# Shaping a minibinder for a CheW-like protein

The target is a CheW-like domain-containing protein from a Planctomycetota bacterium, possibly just one domain of it. The site combines an extended loop, neighboring strands and a short helical stretch, with hydrophobic side chains among several arginines.

Target sequence: MSERGSHACSFRLDGRLFGFDLARVREVHPYSPWVPVPLAHRGIHGLVNLRGRIHLILNIRALLGLPEKAPSESDLLILFNETAGPSLGVVVDEIGGILPLAGPSLDSSGPLVASAMAAKDDMLTMVRAEALISAVSQREPDGGEKS

Starting binder, 82 residues: MSEFIKRHEKQFNQPFEIPLGPNSKVTVRVRLESENVLIQRMEDDKGKYFEERVPIDGLTEEQITQALSLGYLKAIEEVVNN

In silico complex, binder last:
Amino acid sequence: MSERGSHACSFRLDGRLFGFDLARVREVHPYSPWVPVPLAHRGIHGLVNLRGRIHLILNIRALLGLPEKAPSESDLLILFNETAGPSLGVVVDEIGGILPLAGPSLDSSGPLVASAMAAKDDMLTMVRAEALISAVSQREPDGGEKS
Amino acid sequence: MSEFIKRHEKQFNQPFEIPLGPNSKVTVRVRLESENVLIQRMEDDKGKYFEERVPIDGLTEEQITQALSLGYLKAIEEVVNN
């Protein structure tokens, strides 16, 4: 079933409003100290240890082609539930709140952006949470669709 | 590929110690086996490890870093979160 979810977990990057399907989100976590890994893809922020579990945190700003920003203690993490894959999350500038996904949308066939729609006085851009790991890792079957 | 190698020269074959929890750390190295193959290794302080050869011939910098990032995800699962 490819029906759109009913609510978004909204957030801001570079002042712009984005969202994930709320069903993909486990929690929002305040800033947490992170550690880098060497030679990581530009879409990798780093690793965080949250209550004994290691999460790979993605730099979604970089993946969306937005201007880079120095890490800040005001940054927040959106952590995905495990049904979306391994322990993953993203770093965002601000949380925008939970928004209903009622009304018309402009759908996209692109890899990361699913749709855009009006949200009060703003434009909400919906991001495909499940596609983010492919963007940083080039996960494909070994059977010949790679390279 | 010399441009990727030159850009990251300081990081090759250098240990990075990453504290990932209480009494837990791992050491990460990426080294050149040749101008066309990297060796990516993550090892904890008890000798548990993940190591992978990463062919890079003909790959763009983005493709190389994507391969290494996939390796880190695998390594975390094998060494840290399993």
């Amino acid at each position: 079933m490819s029906e759109r979810g009913s609510h978004a977990c909204s957030f801001r990057l570079d002042g712009r409003l984005f969202g994930f399907d709320l069903a993909r989100v486990r929690e929002v976590h305040p800033y947490s100290p992170w550690v880098p890994v060497p030679l990581a893809h530009r879409g990798i922020h780093g690793l965080v240890n949250l209550r004994g579990r290691i999460h790979l945190i993605l730099n979604i700003r970089a993946l969306l082609g937005l201007p880079e920003k120095a890490p800040s203690e005001s940054d927040l993490l959106i952590l995905f539930n495990e049904t979306a894959g391994p322990s993953l999350g993203v770093v965002v500038d601000e949380i925008g709140g939970i928004l209903p996904l009622a009304g018309p949308s402009l759908d996209s066939s692109g890899p990361l952006v699913a749709s855009a729609m009006a949200a009060k006085d703003d434009m909400l851009t919906m991001v495909r949470a499940e596609a983010l790991i492919s963007a940083v890792s080039q996960r494909e079957p070994d059977g010949g669709e790679k390279s | 590929m010399s441009e990727f190698i030159k850009r990251h020269e300081k990081q090759f074959n250098q240990p990075f110690e990453i504290p990932l929890g209480p009494n837990s750390k791992v050491t990460v190295r990426v080294r050149l086996e040749s101008e066309n193959v990297l060796i990516q290794r993550m090892e904890d302080d008890k000798g548990k490890y993940f190591e992978e050869r990463v062919p890079i011939d003909g790959l763009t910098e983005e493709q190389i870093t994507q391969a290494l990032s996939l390796g880190y995800l695998k390594a975390i699962e094998e060494v840290v979160n399993n």

The binder meets the site mainly through its second helix, helped by its first helix and two strands. All structures and outcomes here are computed predictions, not laboratory measurements. Each variant is made from, and compared with, the best design so far, called the working design.

## Q66->T and Y72->M

Is the variant with Q66->T and Y72->M predicted to bind more strongly or more weakly than the start? Much more weakly.

In the second helix, binder Q66 hydrogen-bonds to the backbone of target A135 and lies against H41 and V136 through Q138. The shorter threonine bonds to the target's V136 backbone and packs only against S137. Methionine loses binder Y72's bond to the backbone of target P38 and merely grazes V37. Either change could be responsible.

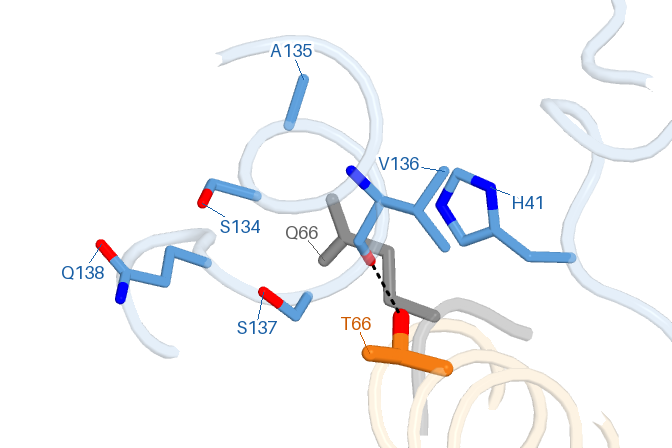
Q66->T, with the old side chain gray, the new one orange, and target H41 and S134 through Q138 blue. In every panel, a dashed line is a polar contact in that particular model; a bond that most other predictions lack is treated as absent in the text.

## L73->I

Is L73->I likely to strengthen binding? Yes, the prediction improves, and this becomes the working design.

Both side chains reach from the second helix to target L56, P86 and I133. Isoleucine branches closer to the backbone and may seat the helix differently: binder Q66 gains a hydrogen bond to target Q138, and binder L70 meets target R139.

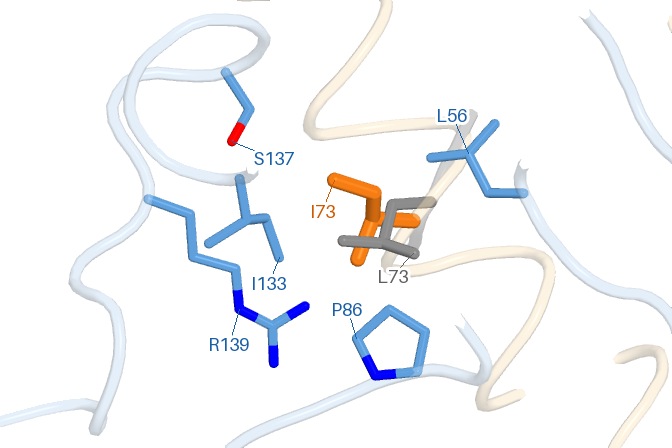
L73->I beside target L56, P86 and I133.

## E62->W

Would the E62->W variant be expected to lose grip on the target? Yes, its modelled grip loosens.

Early in the second helix, binder E62 forms a salt bridge with target R42 and a hydrogen bond with H41. Tryptophan trades these for broader packing that includes target I44, L63 and A135. The binder shifts, and its L20 loses a backbone hydrogen bond to target N49. The added packing apparently cannot repay these losses.

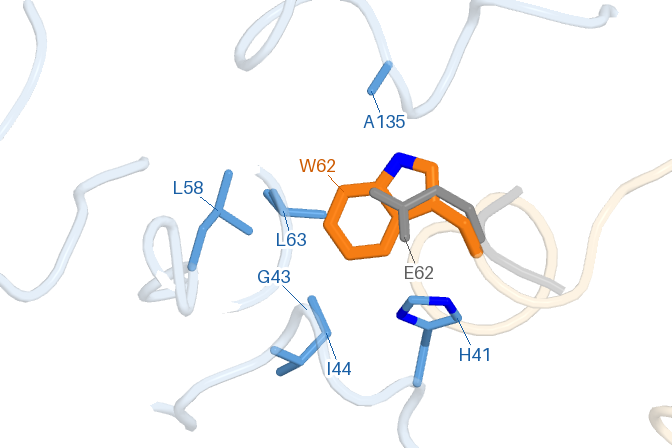
E62->W near target H41, I44, L63 and A135, with the old binder laid onto the new pose.

## E77->P

Is E77->P worth pursuing for binding? No, it is predicted to bind far worse.

Binder E77 rests against target P86 and pairs its charge with R139. With proline, the binder cannot be placed reliably. Proline removes the charge and lacks the backbone hydrogen that a helix needs, so it may distort the second helix.

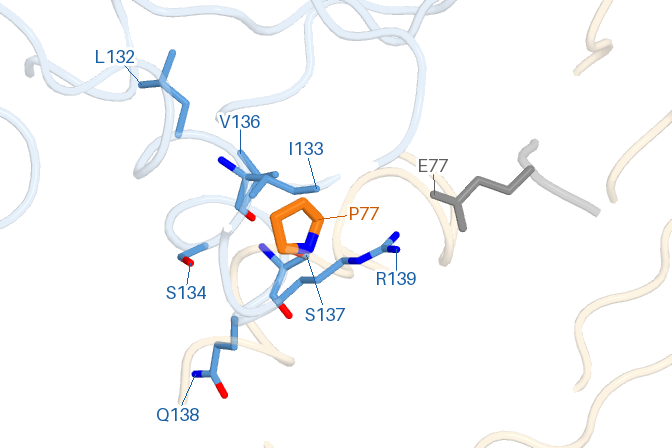
E77->P laid onto the earlier pose, near target I133, S137 and R139.

## E62->R and I76->N

Do E62->R and I76->N together make a stronger or a weaker predicted binder? A far weaker one.

No dependable complex emerges. Arginine would set a positive charge beside target R42, while asparagine would put a polar group where binder I76, in the second helix, covers target I54 and L56. Both are plausible costs, and this variant cannot separate them.

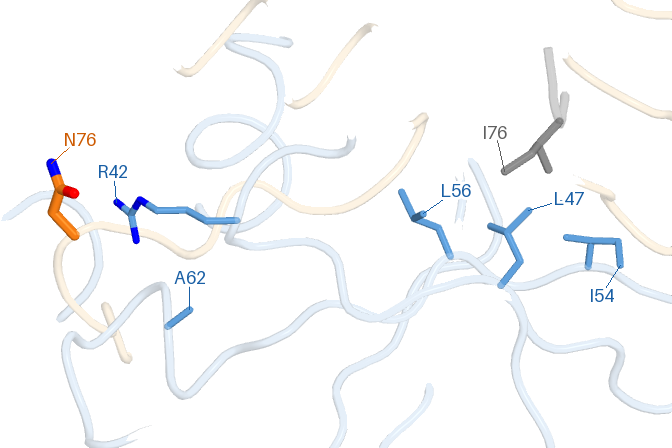
I76->N laid onto the earlier pose, near target L47, I54 and L56.

## Q66->F and L68->Y

Are Q66->F and L68->Y likely to strengthen binding? No, they are predicted to weaken it greatly.

The binder's position becomes uncertain. Phenylalanine cannot make binder Q66's hydrogen bonds to target A135 and Q138, and tyrosine may be too bulky where binder L68, on the same helix, meets target L39. The share of each is unknown.

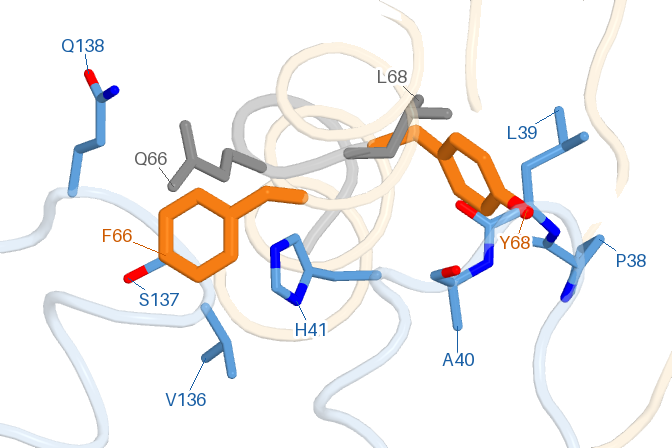
Q66->F and L68->Y laid onto the earlier pose, near target L39, H41 and Q138.

## H8->W

Would H8->W loosen the binder's computed grip? Yes, a looser hold is predicted.

Histidine and tryptophan both reach from the first helix to target L39. However, binder Q11 loses its hydrogen bond to that residue's backbone, and binder V28 leaves target P38. The larger ring may disturb its neighbors without finding a new partner.

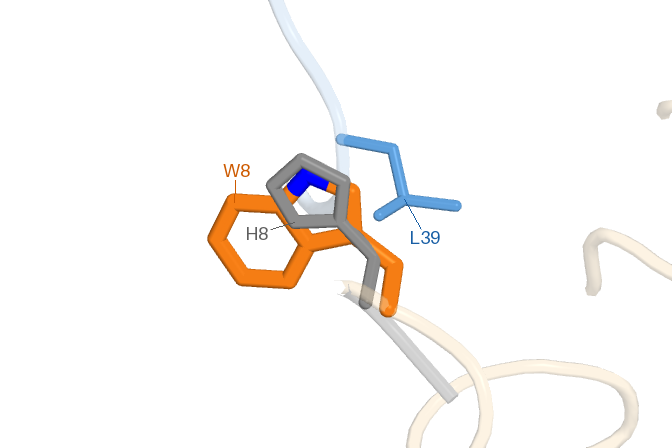
H8->W beside target L39.

## N81->F

Is N81->F worth pursuing? Not for binding, which is predicted to stay about the same, so the working design keeps N81.

At the end of the second helix, phenylalanine retains contact with target R53 but gives up asparagine's hydrogen bond to the I54 backbone. New packing elsewhere, on target V35 and L47, may offset that loss.

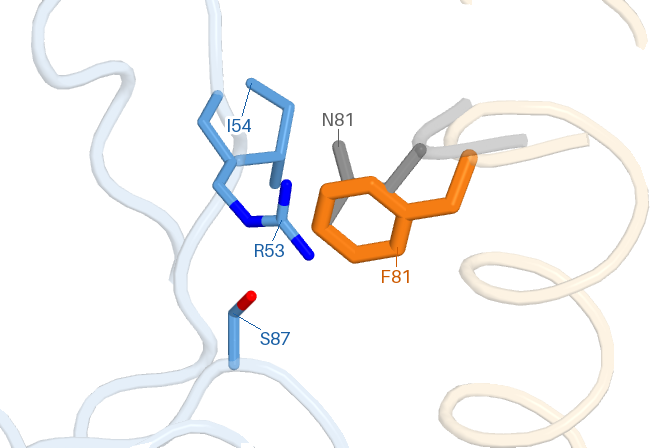
N81->F beside target R53, I54 and S87.

## S69->T

Which better describes the S69->T variant, stronger or weaker than the working design? Stronger, by prediction, and the change is carried forward.

Midway along the second helix, binder S69 only brushes the target. Threonine hydrogen-bonds to the backbone of target H41 and packs against I44 and V136. Its extra methyl group probably fills a small hydrophobic space while helping to orient the hydroxyl.

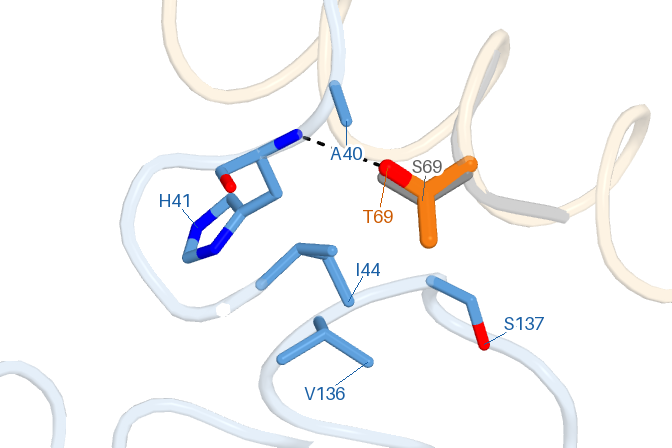
S69->T among target H41, I44 and V136.

## Y72->I

Is Y72->I likely to strengthen binding? No, it is predicted to be neutral, and Y72 stays.

Isoleucine loses the hydrogen bond to the backbone of target P38 but still lies against V37. This suggests that hydrophobic packing matters more here than that bond.

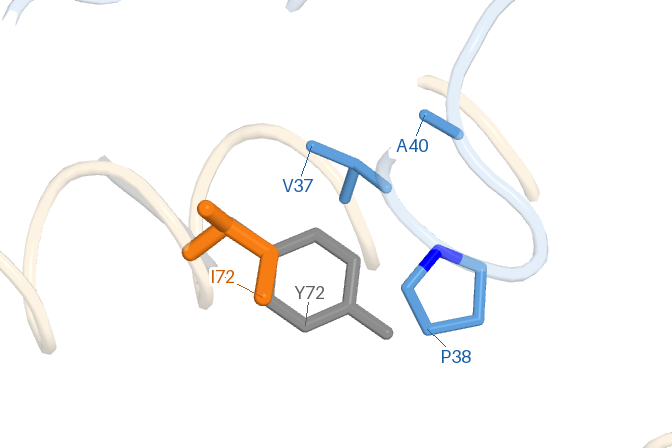
Y72->I beside target V37, P38 and A40.

## T65->E

If the T65->E variant were made, would it be expected to lose grip? Yes, its predicted hold loosens sharply.

Both residues reach from the second helix to target A40 and H41, but binder E62 loses its salt bridge with target R42, and some packing on target R139 and I54 disappears. A longer, negative side chain one turn from binder E62 may unsettle that pairing.

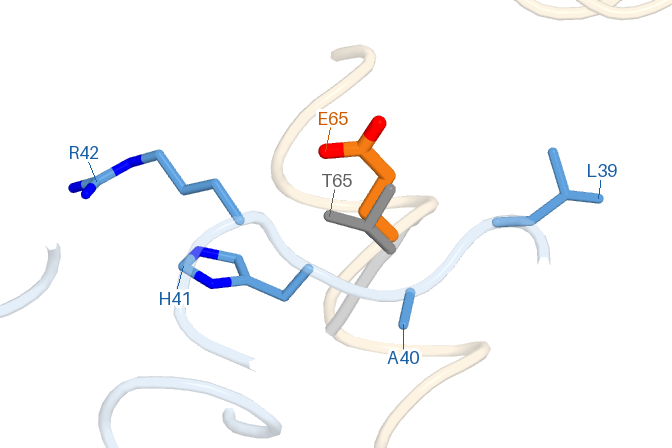
T65->E beside target A40, H41 and R42.

## T69->I and Y72->F

Is the variant with T69->I and Y72->F worth pursuing? No, its computed binding is far worse.

No reliable bound arrangement is found. Each change removes a hydroxyl from a residue that bonded to the target backbone, at H41 and P38 respectively. Since Y72->I tolerates losing the latter bond, suspicion falls on T69->I, though it is not tested alone.

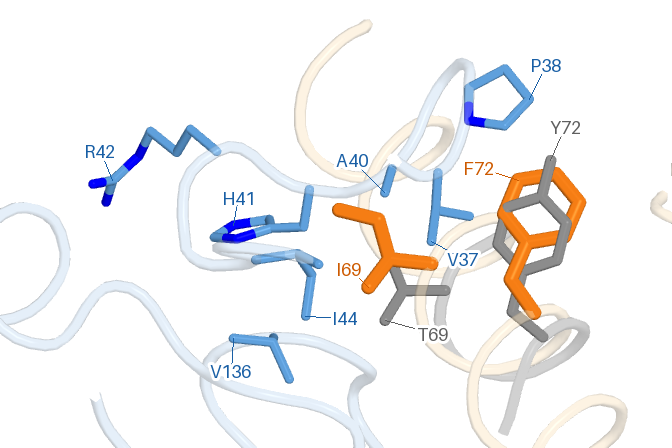
T69->I and Y72->F laid onto the earlier pose, near target V37, P38, H41 and I44.

## Y72->Q

Does Y72->Q give a stronger or a weaker predicted binder? A much weaker one.

The variant has no trustworthy placement from which to read contacts. Glutamine can form hydrogen bonds but offers little hydrophobic surface. The contrast with isoleucine suggests that target V37 needs a well-fitting nonpolar partner.

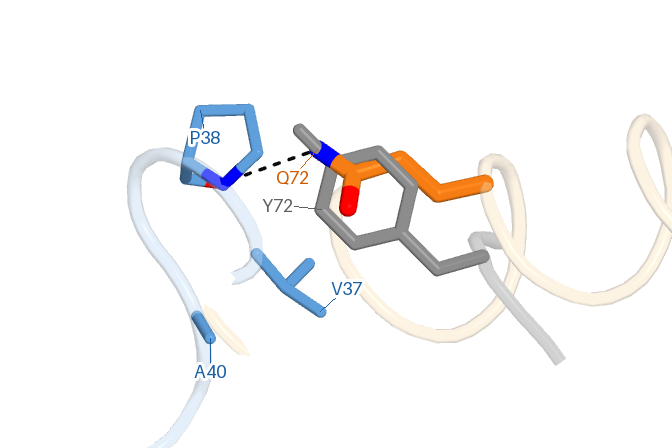
Y72->Q beside target V37, P38 and A40.

## T69->A and I73->L

Are T69->A and I73->L likely to strengthen binding? No, the prediction is about level, and the working design keeps T69 and I73.

Alanine loses the bond to target H41 but touches V136 and S137, while leucine retains target L56 and I133. Binder Q11, F16 and I18 gain contacts and may compensate. Still, the contacts do not clearly explain why replacing two earlier improvements costs so little.

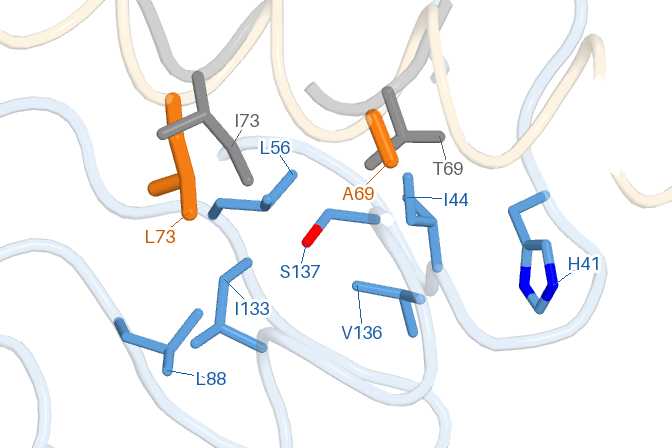
T69->A and I73->L among target H41, L56, I133 and V136.

## T65->R

Would T65->R cost the binder grip? Yes, its modelled hold weakens.

Arginine keeps the packing on target A40 and H41 and even adds a hydrogen bond to the A40 backbone, so contacts do not explain the decline. Since glutamate also fares poorly, long charged side chains of either sign may be unsuitable here.

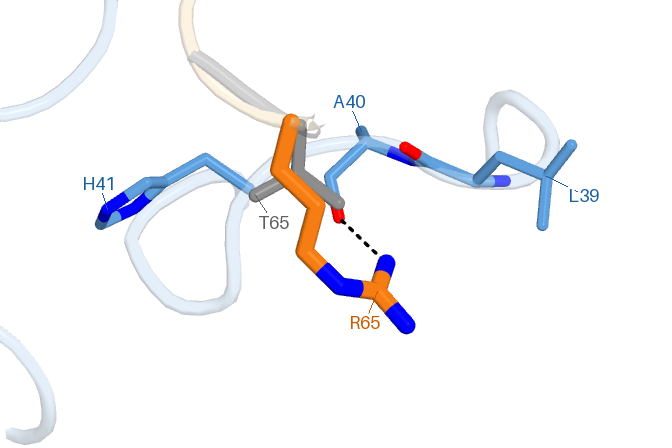
T65->R beside target L39, A40 and H41.

## Q66->I

Is Q66->I worth pursuing for binding? No, it is expected to bind far worse.

The binder finds no convincing seat on the target. Glutamine spans target H41 and V136 through Q138, hydrogen-bonding to A135 and Q138. Branched, nonpolar isoleucine probably lacks both the reach and the chemistry for that role.

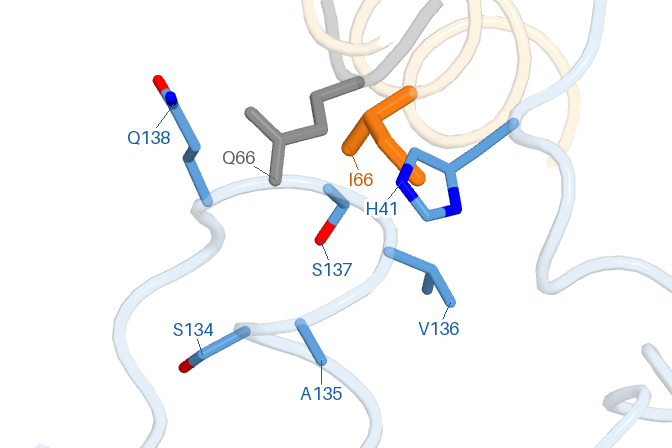
Q66->I laid onto the earlier pose, near target H41, A135 and Q138.

## Q11->Y and N81->Y

Is the variant with Q11->Y and N81->Y stronger or weaker than the working design? It is predicted to be stronger, and both changes are kept.

In the first helix, binder Y11 lies against target L39, as glutamine did. Binder Y81 keeps the packing on target R53 and I54 and the bond to the I54 backbone. It loses a backbone bond to target R53 but reaches P86 and bonds to the S87 backbone. That reach may explain the gain, although neither change is isolated.

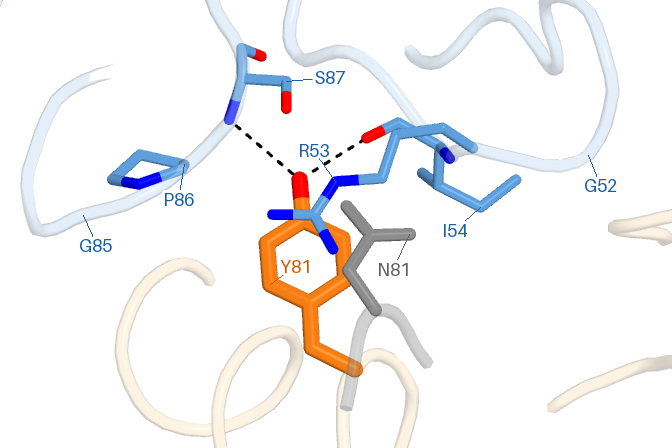
N81->Y among target R53, I54, P86 and S87.

## What this target wants from a binder

The best design carries Q11->Y, S69->T, L73->I and N81->Y. It is predicted to bind far better than the start, with a confidently modelled interface.

Final sequence: MSEFIKRHEKYFNQPFEIPLGPNSKVTVRVRLESENVLIQRMEDDKGKYFEERVPIDGLTEEQITQALTLGYIKAIEEVVYN

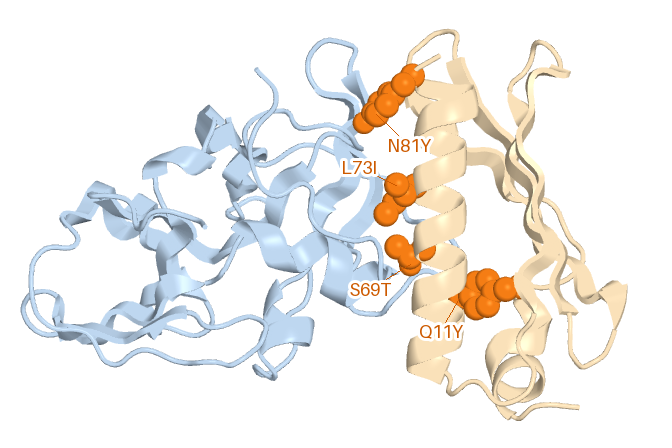
The final complex, with the target pale blue, the binder pale orange and the side chains that differ from the start as orange spheres.

The predictions favor an intact second helix that combines hydrophobic packing with hydrogen bonds to the target's backbone. On the binder, they favor glutamine at 66, threonine at 65 and a small residue at 69, where threonine beats serine. Binder E62 and E77 complement target R42 and R139.

Hydrophobic surface is favored further along the binder: tyrosine or isoleucine at 72, and isoleucine at 73 and 76, although A69 with L73 does about as well. Tyrosines at 11 and 81 help as a pair, while the first helix and strands cover target V35, P38 and L39.

The predictions argue against proline at binder position 77, tryptophan at 8 or 62, long charged residues at 65, glutamine at 72 and replacing Q66. Additional contacts alone do not ensure better predicted binding.